# Side-chain swaps in a minibinder against a Megamonas aminotransferase-domain protein

The target is an aminotransferase class I/class II domain-containing protein from Megamonas.

Target sequence: MFKRRDYFKEDRQKPWSIKDEPVTCEALADTEARTYPDMFEAYKNFAQTYNLSRDSFILTNGCENAVRIIFEALRPKYAYIENPSWGLVEVLTNGLLYPRPEETPEEKRIFLVDYEFKNEKFVLGDYPLKLPQENSLFYVTDKYNNVFEHEVLQDRNEYAKYTIVDETYSAKILRDSNREIPENVFVIGSYSKFCGAGIRLGYILYNPKWNNLMQLLREECISKLAEKYTSIHMPEIHLPEFDGDFVCKSNNYVIVKADSYTGDKRRINREFEVSGIKFYKLGLSLK

Starting binder sequence: MLDEGIEFMKRHGAPSRREMVRALLELDEDDLEEYFREEFPDVDPTEFEALRRLKRAFEELRE

Predicted complex (target, then binder):
Amino acid sequence: MFKRRDYFKEDRQKPWSIKDEPVTCEALADTEARTYPDMFEAYKNFAQTYNLSRDSFILTNGCENAVRIIFEALRPKYAYIENPSWGLVEVLTNGLLYPRPEETPEEKRIFLVDYEFKNEKFVLGDYPLKLPQENSLFYVTDKYNNVFEHEVLQDRNEYAKYTIVDETYSAKILRDSNREIPENVFVIGSYSKFCGAGIRLGYILYNPKWNNLMQLLREECISKLAEKYTSIHMPEIHLPEFDGDFVCKSNNYVIVKADSYTGDKRRINREFEVSGIKFYKLGLSLK
Amino acid sequence: MLDEGIEFMKRHGAPSRREMVRALLELDEDDLEEYFREEFPDVDPTEFEALRRLKRAFEELRE
Repeated sequence: MFKRRDYFKEDRQKPWSIKDEPVTCEALADTEARTYPDMFEAYKNFAQTYNLSRDSFILTNGCENAVRIIFEALRPKYAYIENPSWGLVEVLTNGLLYPRPEETPEEKRIFLVDYEFKNEKFVLGDYPLKLPQENSLFYVTDKYNNVFEHEVLQDRNEYAKYTIVDETYSAKILRDSNREIPENVFVIGSYSKFCGAGIRLGYILYNPKWNNLMQLLREECISKLAEKYTSIHMPEIHLPEFDGDFVCKSNNYVIVKADSYTGDKRRINREFEVSGIKFYKLGLSLK
Repeated sequence: MLDEGIEFMKRHGAPSRREMVRALLELDEDDLEEYFREEFPDVDPTEFEALRRLKRAFEELRE
């Protein structure tokens, strides 16, 4: 596992780009930079932008912040993480479950649930062990397959009490903002992949039963730049054509079999292996 | 009812609101009373009872 500092140093210097979907909102003017963000207006604006009830969401400083807040609210003892997934999520979850890293835990509390590649699809494998359901959380991402919206998500209550659904790449909020969120599900997303990682604007959507707790746990402040973006829809992104046999795609990337890709190597955001087969995640930006 | 506990947390919680929520979720009621008496010596019995109701509501959420 990479040290957190080394991981961010390499990835944070790479431009991820929305070159095909220019941001229409300019950077902060000097007069704007001199004012404190207005959190009441930020929440009002975000609710209006996506037609959300004020009792069904909070704003965050991106998805890492969102995960921390959810762990504070739910205080799970055990975590399942899809593998592969967001590269930082295992490091983040480890730090949240084991806040004193010098202490060796006597029991394993973090479990990877591996994908398999079958019939030209990624399918979620079996859970490695049966665990207590009562104090457990499952992290689900839309990053590497279509499992996010599959019937498997509906069955996760049998394996974990709570679910975080990370929709950062699908941005389902753009198409289905009136969703009823199940009581045991917390949906997270972010402007990082659509507008810019430096904006630090994300969200948690949840069932209204949680609103009193979530409002107490929300950040006291987001940046003035993030406030400005609460009035702005994340833009739709149109993928260019990619070479190769793509397996799945989202708004911002495709996944191809590595041996089928003959295009520009600078588009290779990640490589990974599932079931002995190598894949590339191809992004919009040229490295 | 829950509004009173929520208003207490908002009035007194910045900048330590998260620590107070942690106390609500982790401590039993006796330890919680001691925690809030140390942090807010002037807490009256009605305010503490509102916090106990809030604690029970949050526990019920997670059951």

All structures and binding outcomes here are computed predictions, untested by experiment.

## 1. R62L

The R62L mutant is predicted to bind more tightly than the starting binder. In binder helix 4, leucine keeps arginine's contacts with target L74 and W210 and the backbone hydrogen bond to K161, but loses the one to Y162. A nonpolar side chain probably suits these hydrophobic neighbors better than a charged one. This mutant becomes the parent, the design on which further swaps are made and judged.

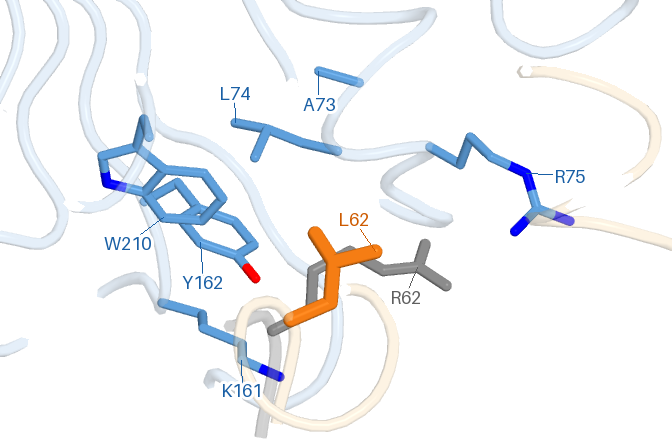
R62L is shown near target L74, K161, Y162 and W210, with the old side chain gray, the new one orange and target residues blue. The close-ups each come from a single predicted structure, whose polar contacts are dashed; only those that persist from model to model count as bonds in the text.

## 2. L2I, K10M, E63S

Together, L2I, K10M and E63S tighten predicted binding. In binder helix 1, neither L2 nor K10 has a lasting target contact, whereas I2 grazes target N212 and M10 rests against target L216. The binder's terminal S63 retains the backbone hydrogen bond to target K161. Extra hydrophobic cover for L216 is a plausible cause, although no swap is tested alone. All three carry forward.

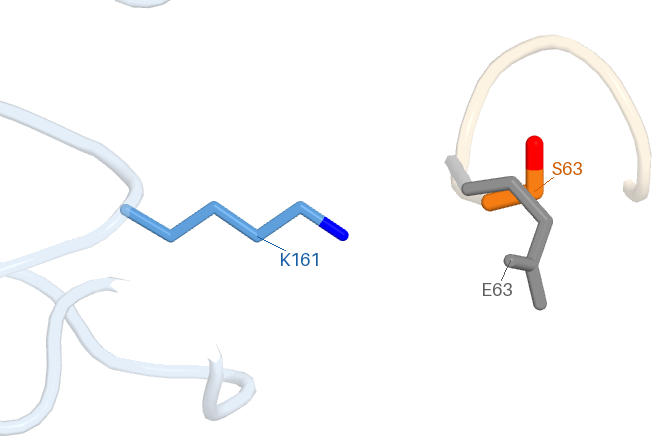
E63S is shown beside target K161.

## 3. I2Q, M9W, L25Q, L61V

With I2Q, M9W, L25Q and L61V, the binder is predicted to bind far more weakly, and it cannot be placed reliably on the target. In the parent, I2 brushes target N212, M9 meets target L216, L25 lies against target R75, and L61 contacts target K209, W210 and L213. Changing the size or polarity of so many nonpolar side chains may spoil the fit. The parent stays.

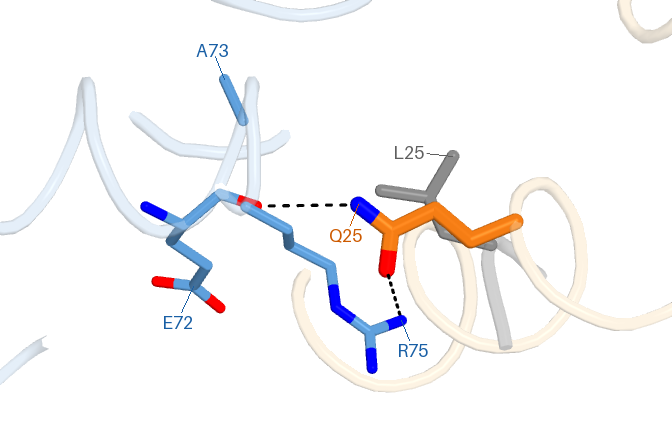
L25Q appears with target E72, A73 and R75.

## 4. I2H, R18N, F58S

Predicted binding is much weaker for I2H, R18N and F58S, which are discarded. The mutant's binding geometry is uncertain, but the parent suggests what is lost. Its R18, in helix 2, forms salt bridges with target E72 and E219, which neutral asparagine cannot do. Its F58, in helix 4, covers target N212, L213 and L216, a surface too broad for serine.

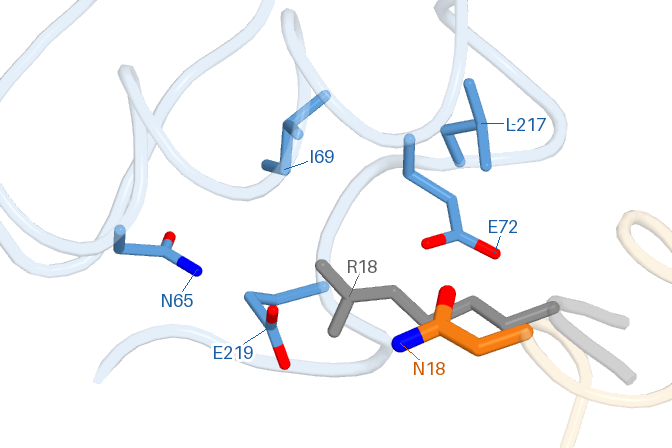
R18N is shown with target E72, L217 and E219.

## 5. I6F

The single swap I6F is predicted to weaken binding. Isoleucine in binder helix 1 sits against target N212 and L216, and phenylalanine keeps both while also reaching Q215. The contacts alone do not explain the decline, though a compact, branched side chain may fit here better than a ring. The parent keeps I6.

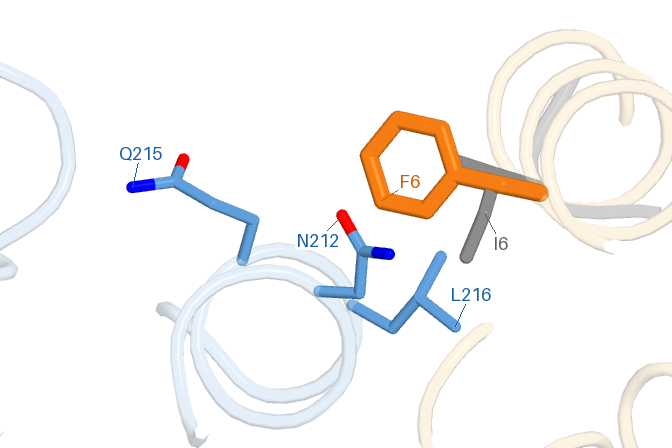
I6F is shown next to target N212, Q215 and L216.

## 6. F58L

The F58L mutant is predicted to bind more weakly. Phenylalanine spans target N212, L213 and L216, while leucine reaches only L213. Binder helix 1 is affected too: I2 settles against target N212, but I6 loses that contact, and M9 and M10 lose target L216. The ring therefore seems to help seat neighboring binder residues as well as covering the target itself. F58 is retained.

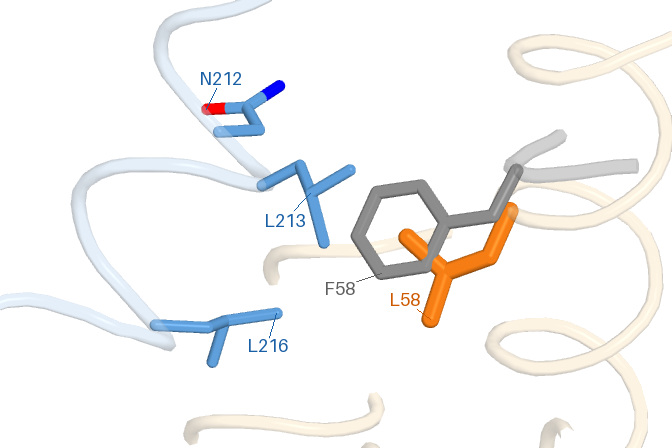
F58L appears with target N212, L213 and L216.

## 7. I6M, V21D, L25V

Combining I6M, V21D and L25V gives far weaker predicted binding, with no dependable model of the complex. The parent's V21, in helix 2, lies against target L216 and L217, where burying an aspartate would probably be costly. The other swaps could disturb contacts with target N212, L216 and R75, so the cause remains unresolved. None is kept.

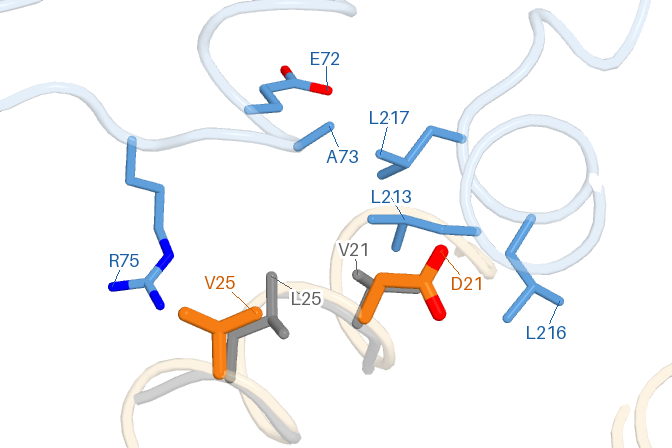
V21D and L25V are overlaid on the parent's pose near target R75, L213, L216 and L217.

## 8. G13P, D31E, E33R, D44T

The mutant carrying G13P, D31E, E33R and D44T is predicted to bind more tightly and becomes the parent. Unlike glycine, P13 lightly contacts target E220, and the adjacent binder A14 now rests against E220 and forms a backbone hydrogen bond to it. Binder positions 31 and 33 in helix 3 and 44 in a loop stay out of the interface. Proline may stiffen the loop leading into helix 2, but its contribution is not isolated.

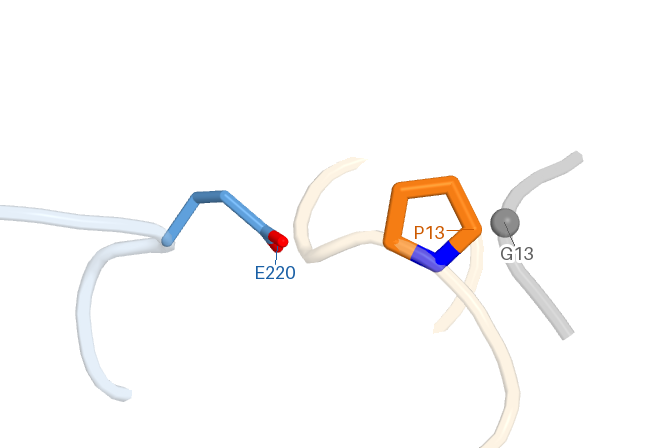
G13P is shown beside target E220.

## 9. I6Y, R17K, E26G

I6Y, R17K and E26G sharply weaken predicted binding and leave the binder's placement uncertain. The parent's R17, in helix 2, hydrogen-bonds to the backbone of target L216 and R218 and pairs with E220, a network lysine may be unable to match. Glycine cannot replace binder E26's salt bridge to target R75, and tyrosine puts a ring where phenylalanine was already unfavorable. The parent is unchanged.

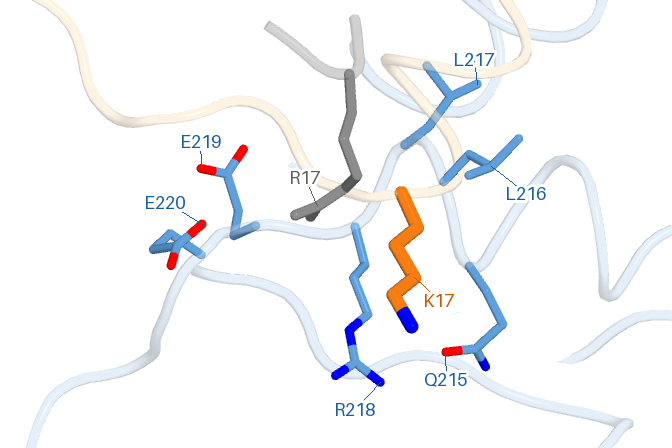
R17K is laid onto the parent's pose beside target L216, R218 and E220.

## 10. R37D

R37D leaves predicted binding about the same. Neither side chain at this position in binder helix 3 engages the target consistently, which probably explains why reversing the charge matters so little. The swap is not carried forward.

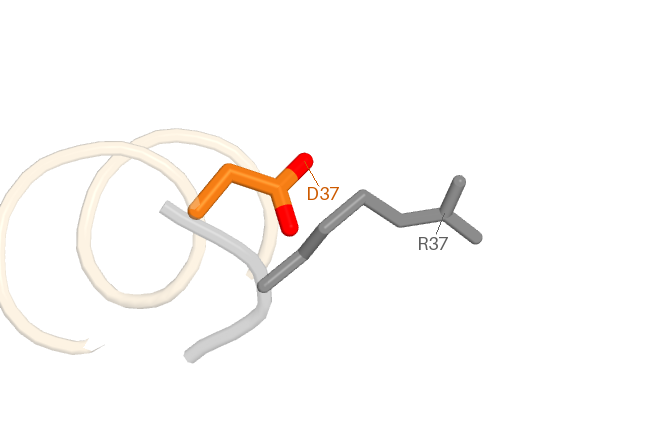
R37D is shown with no target residue near enough to draw.

## 11. I6K, M10Y, R17K, F58L

The I6K, M10Y, R17K and F58L mutant is predicted to bind much more weakly and is dropped. No trustworthy bound arrangement emerges. In the parent, each of these positions touches target L216, so the swaps probably disrupt the cluster around that leucine, partly by bringing a charge to binder position 6. Only F58L has been shown to be unfavorable alone.

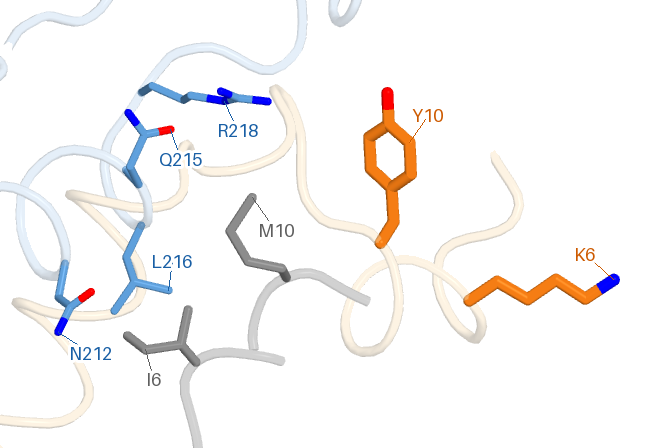
M10Y and I6K are overlaid on the parent's pose near target N212, Q215, L216 and R218.

## 12. A14V, L25V, E26L, F58Y

Far weaker binding is predicted for A14V, L25V, E26L and F58Y, so the parent stands. Binder V14 still meets target E220 but lacks the backbone hydrogen bond. Binder V25 and L26 only skim target R75, whose salt bridge is gone and whose charge now lies near the similarly charged binder R22. Binder Y58 loses target N212, and binder R17 loses its bonds to target R218 and E220. These losses appear to outweigh a new contact between binder V21 and target L213.

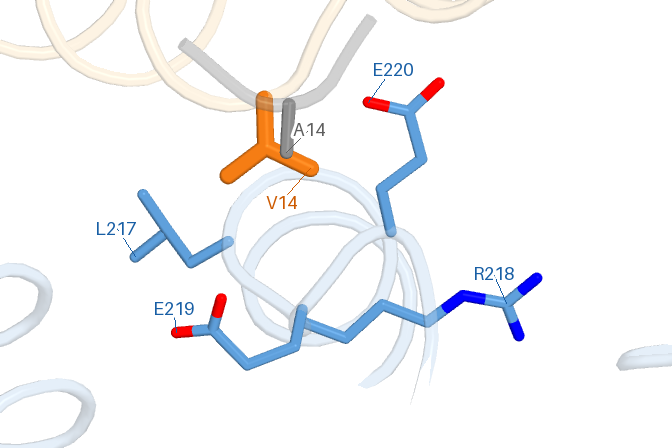
A14V is shown with target L217, R218, E219 and E220.

## 13. P15A, Y35F

With P15A and Y35F, the binder is predicted to bind more tightly. Neither position, in binder helices 2 and 3 respectively, holds a target contact before or after, and binder R17 loses its salt bridge to target E220. The contacts do not account for the gain, which might arise within the binder's own fold. Both swaps enter the parent.

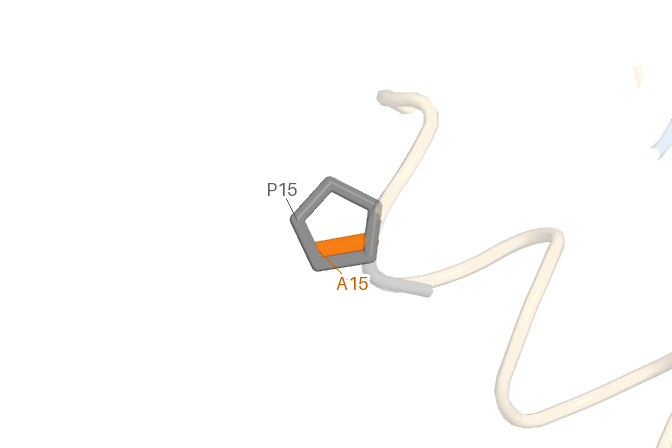
P15A is shown without target residues, none being close enough.

## 14. M9V, R17Y, L61Y, L62E

Predicted binding becomes far weaker with M9V, R17Y, L61Y and L62E, and the complex cannot be modelled with confidence. Judging from the parent, V9 may fall short of target L216, Y17 may forfeit arginine's hydrogen bonds, and Y61 may crowd target W210 and L213. Binder E62 would also return a charge to the site by target L74 and W210. The set is discarded.

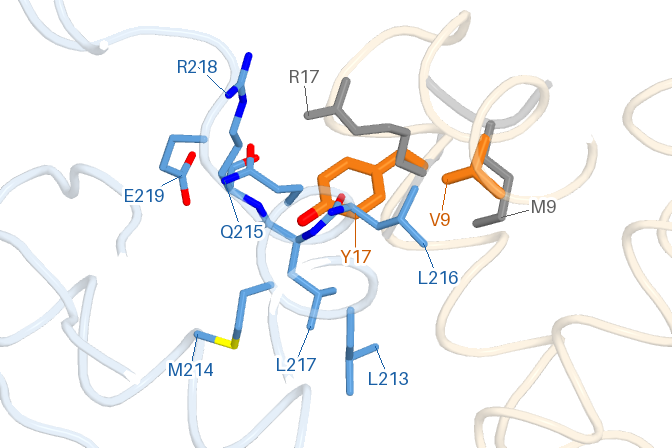
R17Y and M9V are laid onto the parent's pose along target L213 through E219.

## 15. R17W, R22D

The R17W and R22D mutant is predicted to bind far more weakly and is not kept. In binder helix 2, D22 turns a glancing contact with target R75 into a salt bridge. However, W17 keeps only the nonpolar contact with target L216, losing the hydrogen bonds to the backbone of L216 and R218. Binder I6 also leaves target L216, and binder A14 loses its hydrogen bond to target E220. The new charge pair apparently cannot compensate, though neither swap is tested alone.

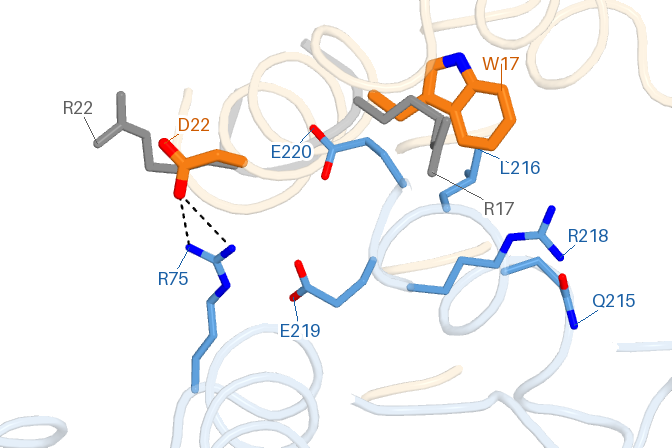
R17W and R22D appear with target R75, L216, R218 and E220.

## The resulting design and the target's preferences

Mutant 13 is the best design and is predicted to bind far more tightly than the starting binder, with a confidently modelled interface. It carries L2I, K10M, G13P, P15A, D31E, E33R, Y35F, D44T, R62L and E63S.

Final binder sequence: MIDEGIEFMMRHPAASRREMVRALLELDEDELREFFREEFPDVTPTEFEALRRLKRAFEELLS

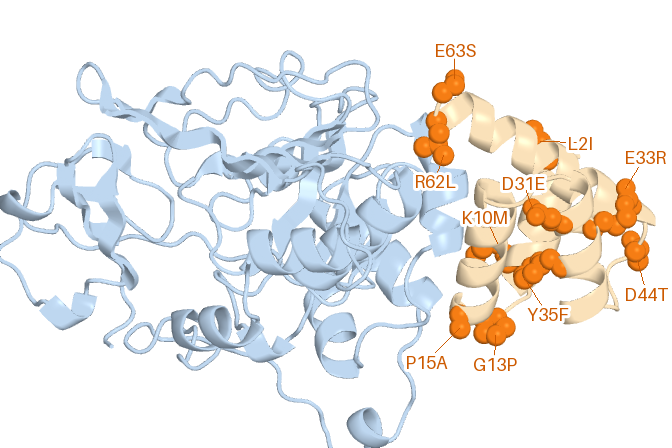
The final complex shows the target in pale blue and the binder in pale orange, with side chains that differ from the start as orange spheres.

The predictions favor a hydrophobic binder face around target L213, L216 and L217, formed by I6, M9, M10, V21 and F58 and extended by binder L61 and L62 toward target W210 and L74. Single swaps favor isoleucine over phenylalanine at position 6, phenylalanine over leucine at 58, and leucine over arginine at 62.

Around this face, the favored designs use R17 to bond to the target backbone, R18 to pair with target E72 and E219, L25 and E26 to hold target R75, and the A14 backbone, following P13, to reach target E220. Evidence for these positions comes only from combined swaps. The predictions argue against sets of swaps that put charged or small polar residues into the hydrophobic face or remove the binder's R17, R18 or E26, even when a new contact appears elsewhere.